Client: How does a binder grip a greasy patch that is ringed with negative charge? That is the problem at this site on a GCN5-related N-acetyltransferase from Marinomonas.

The target sequence is: MALNCVVRHAEFEDASAMLDIFRQCDPHSTLADRHHDINLLDVMDWLETTTDRHPIFMAERDQQVIAWCSLEAFYGLPAFDQACEISLYVLPQWQGQGVGKALLEHIIQHRQEIGFLHLVAYIYAGNDNSLCFFKANEFETWGKLPNIARSEERVEDVYLLGREFAEGLVE

The starting minibinder is: MNFELEDLTMENLTEDHYSAFHLAFGEYYHKFFKYTRMVEDGIPLTPKQQEEYEVATVEHSFFYPSFQKLKELDRQRRAEQ

Folding the sequences together gives this model.
């Protein structure tokens, strides 16, 4: 079986596939219901607001979208313009097969064009798979946000993972 | 044309409306931006591509008014919850 996938920019038509993947990648907690608050209009809005500095990438295999990732503004003030938050979602049946790494490597390969020196990820404390993935890819724990993720029934800590890229941006 | 917003309110808004909007504009959205970028880059369009671009341009002109109305209705619905 070929495990190769193609990474490409997201298109408006991807909204339904993105939402389906997002909902299937629920973070293993009672906070799952909060993910279902995200609807198709939200995803269309994400696609509409992408920029060269804050792109969304899709991973495909055999013409099927199997994963996506996004880069977003870290904080929204000019001092933080070279930091991006990364979010990454892989269909459960494709997890553990290098798809997430292919997306991350594509982003890093295009770092100069996108324009970041730091990537930051916010990971639910109970999401061991995501924590392991990012740590295996040179992200470090930069902080812990206690009880910041909340629903009616549950609270959860969020880890702040980060990676700094040593080579500065050209011009 | 294929998607009517006139009778929508925050009370009758459903995810089916979002799906219908996405379907109605999805075919033309990509073509509009693809051909717009080609023109901006100085790449001439073939006659067939030019025809497709003209159709996509018309459809895209309805996209943003419709999208803004959906977003406003959705925002109002969520604020009432």
């Amino acid at each position: 079986m070929a495990l190769n996938c193609v990474v490409r920019h997201a298109e408006f038509e991807d909204a339904s596939a993105m939402l389906d993947i997002f909902r299937q990648c629920d973070p293993h907690s009672t906070l799952a219901d909060r993910h279902h608050d995200i609807n198709l209009l939200d995803v269309m809005d994400w696609l509409e607001t992408t920029t060269d500095r804050h792109p969304i990438f899709m991973a495909e295999r055999d013409q099927q979208v199997i994963a996506w990732c996004s880069l977003e503004a870290f904080y929204g003030l000019p001092a933080f313009d070279q930091a991006c938050e990364i979010s990454l979602y892989v269909l459960p049946q494709w997890q553990g097969q290098g798809v997430g790494k292919a997306l991350l490597e594509h982003i890093i390969q295009h770092r100069q064009e996108i324009g970041f020196l730091h990537l930051v990820a916010y990971i639910y404390a109970g999401n061991d798979n995501s924590l392991c993935f990012f740590k295996a890819n040179e992200f470090e724990t930069w902080g812990k946000l206690p009880n910041i993720a909340r629903s009616e029934e549950r609270v959860e800590d969020v880890y702040l993972l980060g990676r700094e890229f040593a080579e500065g941006l050209v011009e | 044309m294929n998607f009517e917003l006139e009778d929508l309110t925050m009370e009758n808004l459903t995810e089916d409306h979002y799906s219908a909007f996405h379907l109605a504009f999805g075919e033309y959205y990509h073509k509009f931006f693809k051909y717009t970028r080609m023109v901006e880059d100085g790449i001439p369009l073939t006659p067939k591509q030019q025809e497709e671009y003209e159709v996509a341009t018309v459809e895209h002109s309805f996209f943003y008014p419709s999208f803004q109305k959906l977003k406003e209705l959705d925002r109002q619905r969520r604020a009432e919850q």

Consultant: It has to cover the nonpolar side chains while leaving the surrounding carboxylates either water or a polar partner. Every structure and binding effect here is a computed prediction, not a measurement.

The patch comprises the target's Phe12, Leu40, Leu41 and Met44, bordered by its Glu11, Glu13, Asp42, Asp45 and Glu48. The binder lays two helices across it, with Tyr18, Phe21, His22 and Tyr29 reaching from the first, and Phe63, Tyr64, Phe67 and Leu70 from the second. Binder Lys71 and Arg78 form salt bridges with target Asp45 and Asp42, respectively.

Client: If the binder takes His22→Asp and Gly26→Leu, what do you anticipate for binding?

Consultant: A large predicted decline. In the binder's first helix, His22 nestles among target Phe12, Glu13, Ala15, Leu40 and Met44, hydrogen bonding to Ser16 and the Phe12 backbone. Binder Gly26 just grazes target Phe12 and Glu13. The candidate cannot be placed reliably, so its contacts are unknown. Aspartate may bring unwelcome charge into the patch, and leucine may crowd a tight spot, but their effects cannot be separated.

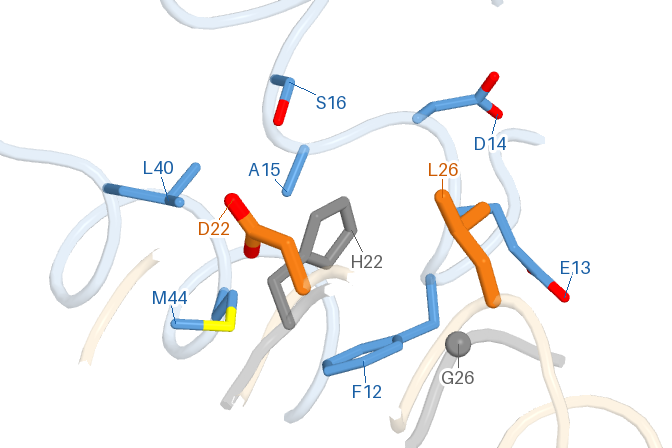
His22→Asp and Gly26→Leu are laid onto the earlier pose, with old side chains gray, new ones orange, and target residues including Phe12, Glu13 and Met44 blue. The close-ups each come from a single predicted structure, whose polar contacts are dashed; some don't hold up in repeat predictions, and the text doesn't count them.

Client: Does Tyr64→Glu with Leu70→Val compromise binding relative to the starting design?

Consultant: Yes, it is predicted to compromise it severely. In the binder's second helix, Tyr64 rests against target Glu48 and hydrogen bonds to it. Glutamate makes no lasting contact and may be repelled by that acid. Binder Val70 still touches target Leu41, as leucine does. Elsewhere, binder Phe21 and Phe63 lose their packing, although Arg78 gains a hydrogen bond to target Asn39. I suspect the glutamate more, but neither change is isolated.

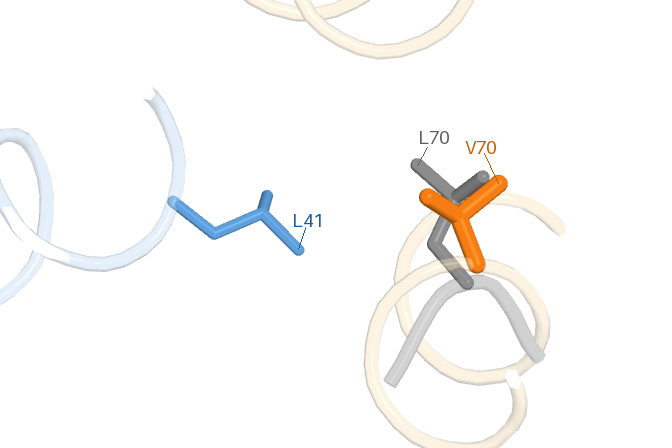
Leu70→Val is shown beside target Leu41, with the old binder laid onto the new pose.

Client: Would you expect Gly26→Asn and Tyr29→Val to help the binder engage the target?

Consultant: No, they are expected to hinder engagement. Binder Tyr29 lies against target Phe12 and Glu48 and hydrogen bonds to the latter, whereas the shorter valine keeps hold of neither. Binder Asn26 finds a hydrogen bond to target Ser16, but the whole binder shifts. Its Phe21 and Phe25 gain packing, while its Tyr18 leaves target Asn39 and Leu40, and its His22 loses the bond to the target backbone. The new contacts apparently do not repay the losses.

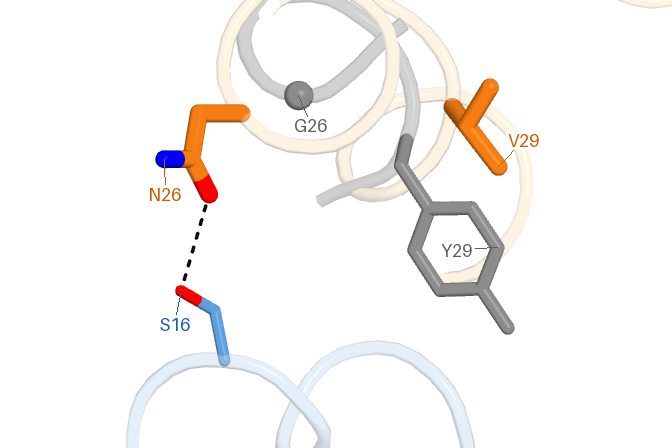
Tyr29→Val and Gly26→Asn are shown with target Ser16, the old binder overlaid on the new pose.

Client: Would a candidate with only Tyr29→Trp bind less well than the starting design?

Consultant: Yes, far less well in the prediction. Tryptophan still covers target Phe12 and Glu48, but the hydrogen bond to Glu48 disappears, and binder Phe63 loses touch with that acid too. This suggests that aromatic bulk is no substitute for a well-placed polar group here.

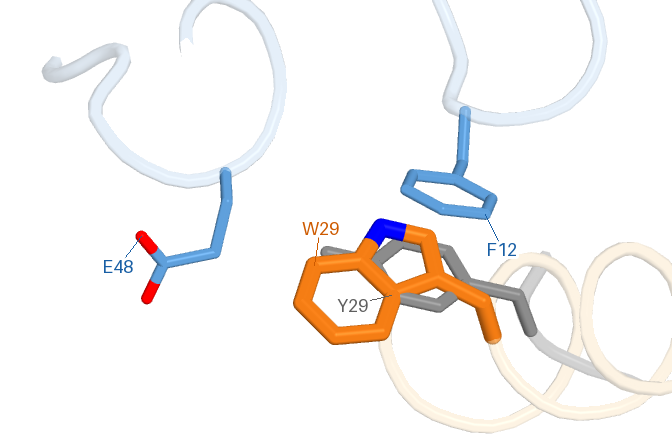
Tyr29→Trp is shown with target Phe12 and Glu48.

Client: What outcome would you anticipate from Glu27→Arg?

Consultant: A decline in predicted binding. Swapping an acid for a base sounds attractive near this target, but either side chain at this first-helix position only brushes target Glu13. Binder Lys71 and Arg78 even gain contacts with target Asp45 and Asn39, so the contacts don't explain the decline.

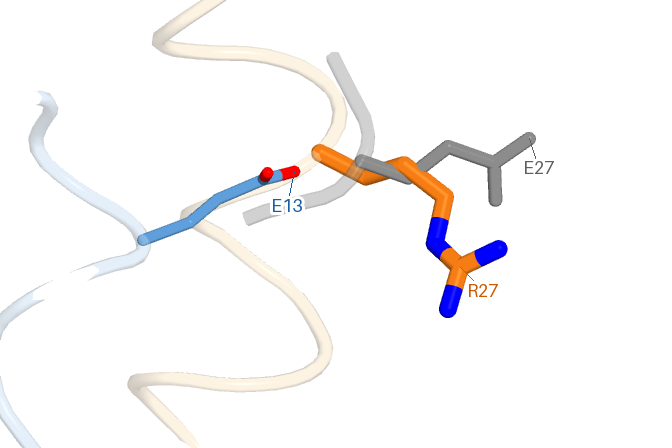
Glu27→Arg is shown with target Glu13.

Client: Does Tyr29→Arg compromise binding relative to the start?

Consultant: No, it is a predicted improvement, and this becomes the best design so far. Arginine keeps the packing against target Phe12 and replaces tyrosine's hydrogen bond to Glu48 with a salt bridge. Its hydrocarbon stem and charged tip seem suited to the boundary between greasy patch and acidic rim, even though binder Tyr64 loses its packing against target Glu48. Arg29 is carried forward.

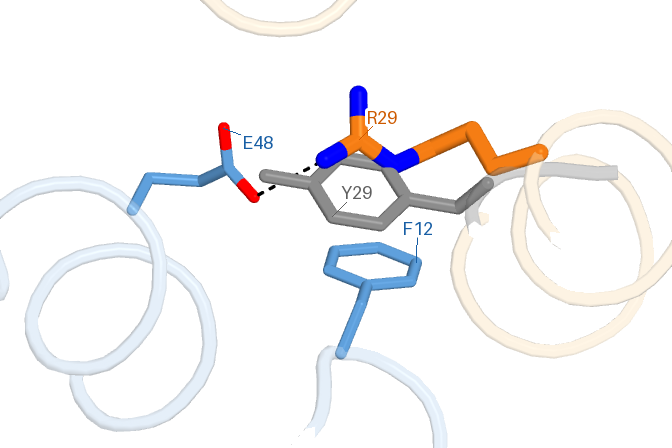
Tyr29→Arg is shown with target Phe12 and Glu48.

Client: Would you expect adding His22→Phe and Phe25→Trp to help?

Consultant: No, the modelled binding is weaker than with Arg29 alone. Binder Phe22 occupies histidine's niche and also touches target Ser16, but it cannot hydrogen bond to the Phe12 backbone. One helical turn along, binder Phe25 hardly reaches target Phe12, whereas tryptophan presses against Phe12, Met44 and Glu48. Meanwhile, binder Phe63 and Lys71 lose packing against target Phe12 and Leu41, respectively. The added bulk may disturb existing contacts.

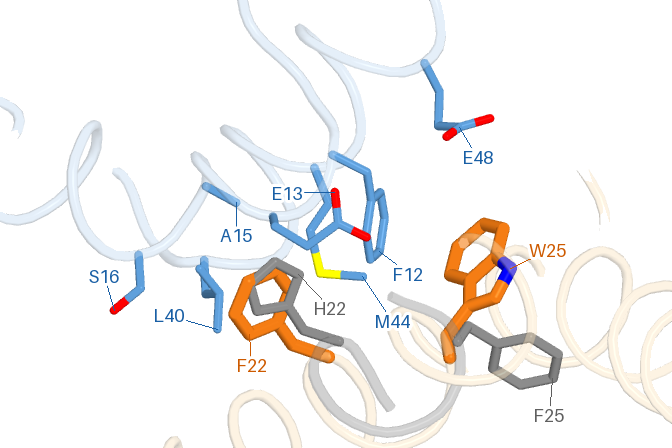
His22→Phe and Phe25→Trp are shown with target residues including Phe12, Ser16, Met44 and Glu48.

Client: Would a candidate with Phe21→Val and His30→Arg bind less well than the best design so far?

Consultant: Yes, it is predicted to bind much less well. Binder Phe21 leans on target Met44, a contact the smaller valine gives up. Farther along the first helix, His30 only skims target Glu13 in the current design, while arginine lies against it and forms a salt bridge. Losing nonpolar coverage plausibly outweighs gaining a charge pair at the rim, though the changes come together.

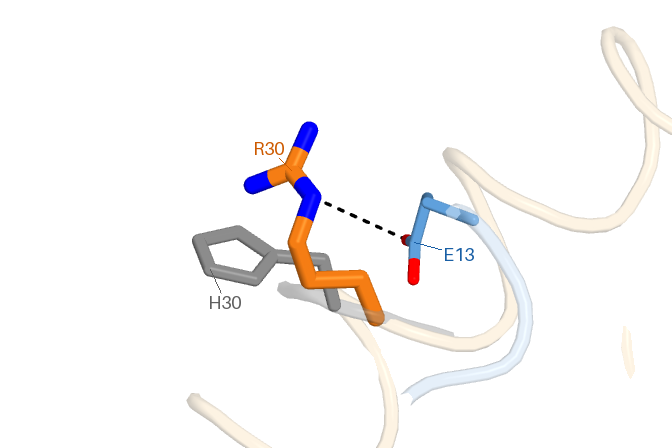
His30→Arg is shown with target Glu13.

Client: If the change is Phe67→Val, what do you anticipate?

Consultant: A steep fall in predicted binding. From the binder's second helix, Phe67 spans target Leu41, Met44, Asp45 and Glu48. With valine, no trustworthy bound arrangement emerges. Since this change stands alone, it points to the broad ring as an anchor that a short, branched side chain cannot replace.

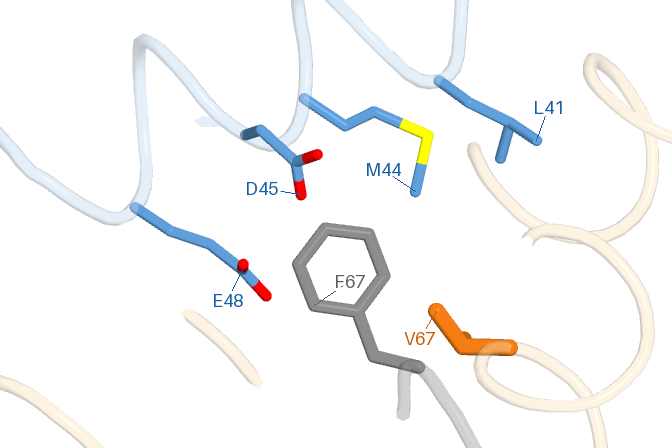
Phe67→Val is shown with target Leu41, Met44, Asp45 and Glu48.

Client: Does Gly26→Ala with His60→Glu compromise binding?

Consultant: No, computed binding improves, and both changes join Arg29 in the best design so far. Alanine's methyl group settles against target Glu13, which glycine scarcely reaches, and alanine generally favors a helix. Binder Phe25 now rests on target Phe12, binder His30 hydrogen bonds to target Glu13, and binder Glu15 regains a salt bridge to target Arg23 that the starting design also has. Position 60, in the binder's second helix, makes no persistent contact with either side chain. Alanine offers the more visible explanation, but an indirect contribution from glutamate remains possible.

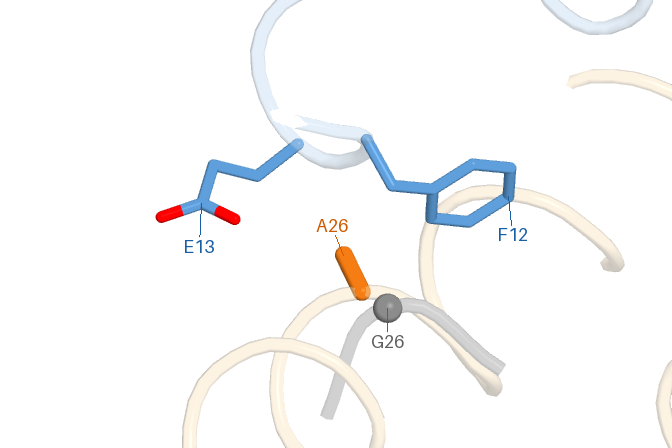
Gly26→Ala is shown with target Phe12 and Glu13.

Client: Would you expect Asp74→Pro and Arg78→Met to help engagement?

Consultant: No, they are predicted to hinder it greatly. Near the end of the binder's second helix, Asp74 touches target Leu41 and hydrogen bonds to Asn39, despite the like charge of nearby Asp42. Binder Arg78 pairs with that acid and hydrogen bonds to the backbone of target Asp37. The candidate's position on the target is too uncertain to interpret. Proline may disrupt the helix, and methionine cannot form a salt bridge, so either could be responsible.

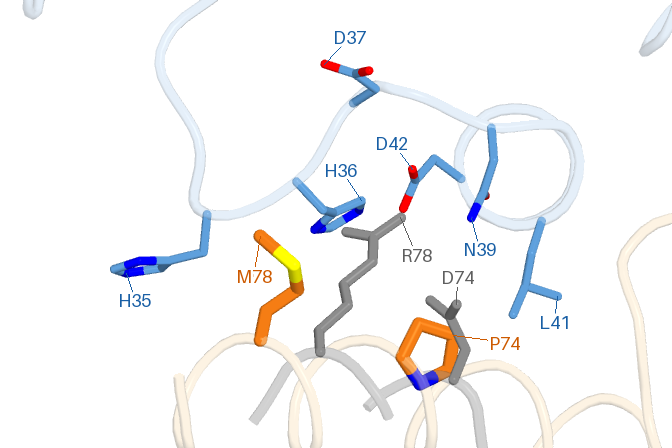
Asp74→Pro and Arg78→Met are shown with target residues including Asp37, Asn39, Leu41 and Asp42.

Client: Would the candidate with His22→Phe and Lys71→Arg bind less well?

Consultant: No, about as well by the prediction, so neither change is kept. Binder Phe22 again fills the niche without the backbone hydrogen bond. Binder Arg71 preserves lysine's salt bridge to target Asp45 but not its packing against Leu41, and binder Phe25 slips off target Phe12. Both replacements retain much of the original shape or charge, which may be why the pair is tolerated.

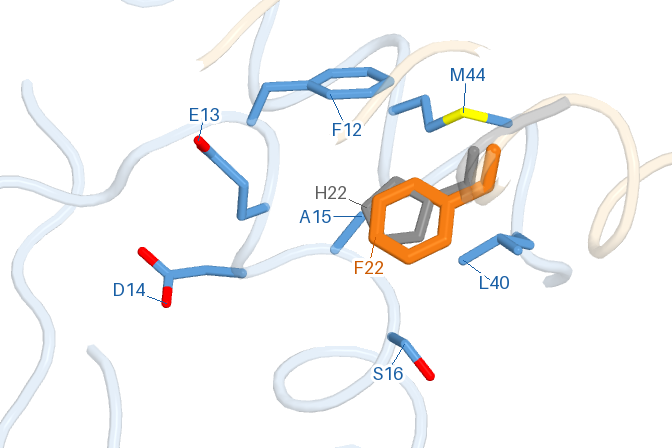
His22→Phe is shown with target residues including Phe12, Ala15, Leu40 and Met44.

Client: What would you anticipate from Arg29→Tyr together with Arg78→Lys?

Consultant: A large decline in modelled binding. The restored tyrosine touches target Phe12 but gives up the salt bridge to Glu48. Lysine still pairs with target Asp42 but lacks arginine's bond to the Asp37 backbone. Binder Phe25 also loses its packing, and His30 its hydrogen bond to target Glu13. This fits the earlier advantage of Arg29, although lysine may share the blame.

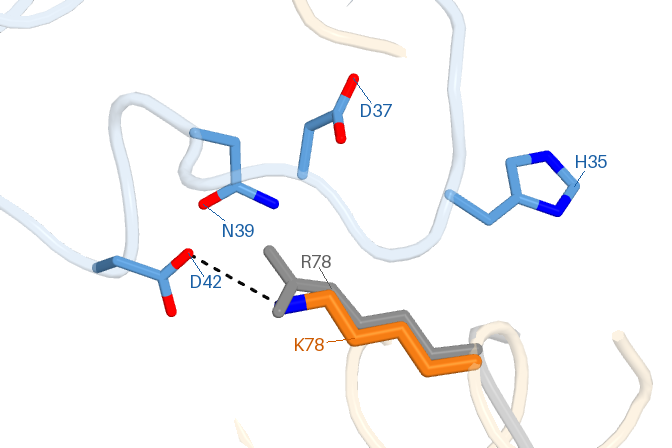
Arg78→Lys is shown with target His35, Asp37, Asn39 and Asp42.

Client: Does Leu70→Tyr compromise binding relative to the best design so far?

Consultant: Yes, predicted binding is weaker. Both side chains lie against target Leu41. Binder Gln81 picks up a contact with target His35, while binder Phe25 parts from target Phe12. The larger ring may fit less comfortably, but the contacts give no clear cause.

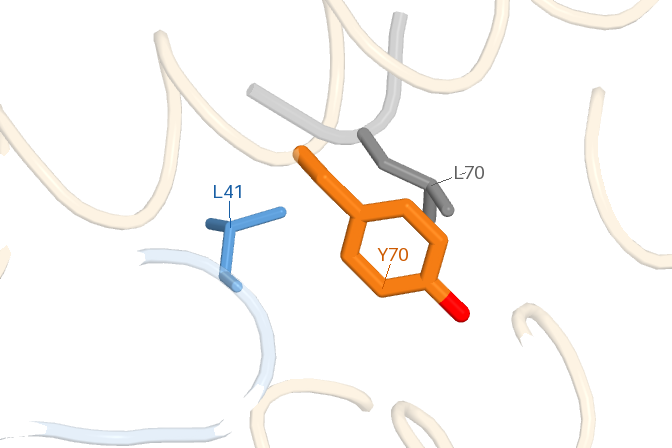
Leu70→Tyr is shown with target Leu41.

Client: Would you expect His22→Phe with His30→Tyr to help?

Consultant: No, predicted engagement seems unaffected, and the pair is not carried forward. Binder Phe22 again keeps the packing and loses the hydrogen bond. Binder Tyr30 stays against target Glu13 but lacks histidine's hydrogen bonds to Glu11 and Glu13, and binder Tyr18 and Phe25 shed some packing. Those histidine hydrogen bonds therefore look dispensable in this combination.

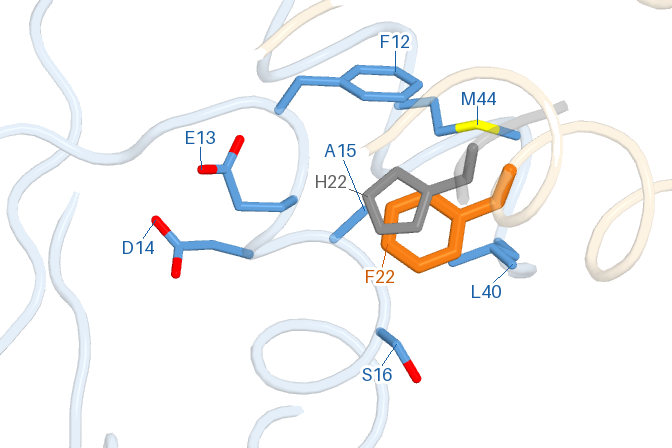
His22→Phe is shown with target residues including Phe12, Glu13, Ser16 and Met44.

Client: Would a candidate with Ala20→Glu and Glu54→Asp bind less well?

Consultant: No, it is expected to bind about as well, and the best design so far stays unchanged. Binder positions 20 and 54, in the first and second helices, make no sustained contact with the target before or after. An extra acid seems tolerable away from the interface.

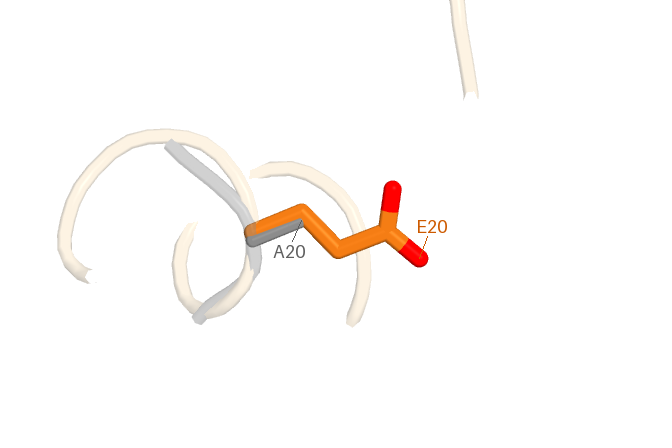
Ala20→Glu is shown with no target residue near enough to draw.

Client: Which design comes out best overall?

Consultant: The one carrying Gly26→Ala, Tyr29→Arg and His60→Glu. It is predicted to bind far better than the start, with a confidently modelled interface.

Its sequence is: MNFELEDLTMENLTEDHYSAFHLAFAEYRHKFFKYTRMVEDGIPLTPKQQEEYEVATVEESFFYPSFQKLKELDRQRRAEQ

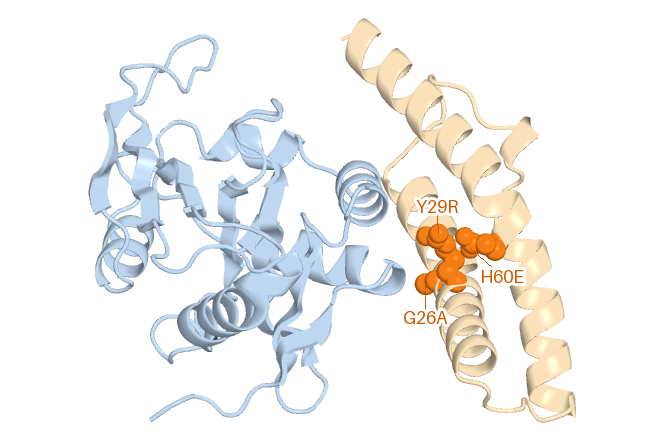
The final complex is shown with the target pale blue, the binder pale orange, and the changed side chains Ala26, Arg29 and Glu60 as orange spheres.

Client: So what does this target want from a binder?

Consultant: The predictions favor rings over the nonpolar patch and well-placed polar partners around it. Binder Phe67 is the clearest anchor, supported by Tyr18, Phe21, Phe25 and Phe63, with leucine preferred to tyrosine at 70. Position 22 appears to accept histidine or phenylalanine, and a small alanine seems to suit 26. At the rim, binder Arg29 and Tyr64 meet target Glu48, a basic side chain at 71 meets target Asp45, and binder Arg78 meets target Asp42 and the Asp37 backbone.

The predictions disfavor shrinking binder Phe67 or putting tryptophan at 29. With less certainty, because the changes come in pairs, they also argue against acids at 22 or 64, a small side chain at 21, larger ones at 25 or 26, and proline at 74. Positive charge alone is not enough, as Glu27→Arg shows. It is favored where the side chain reaches a target acid and the nonpolar patch stays covered.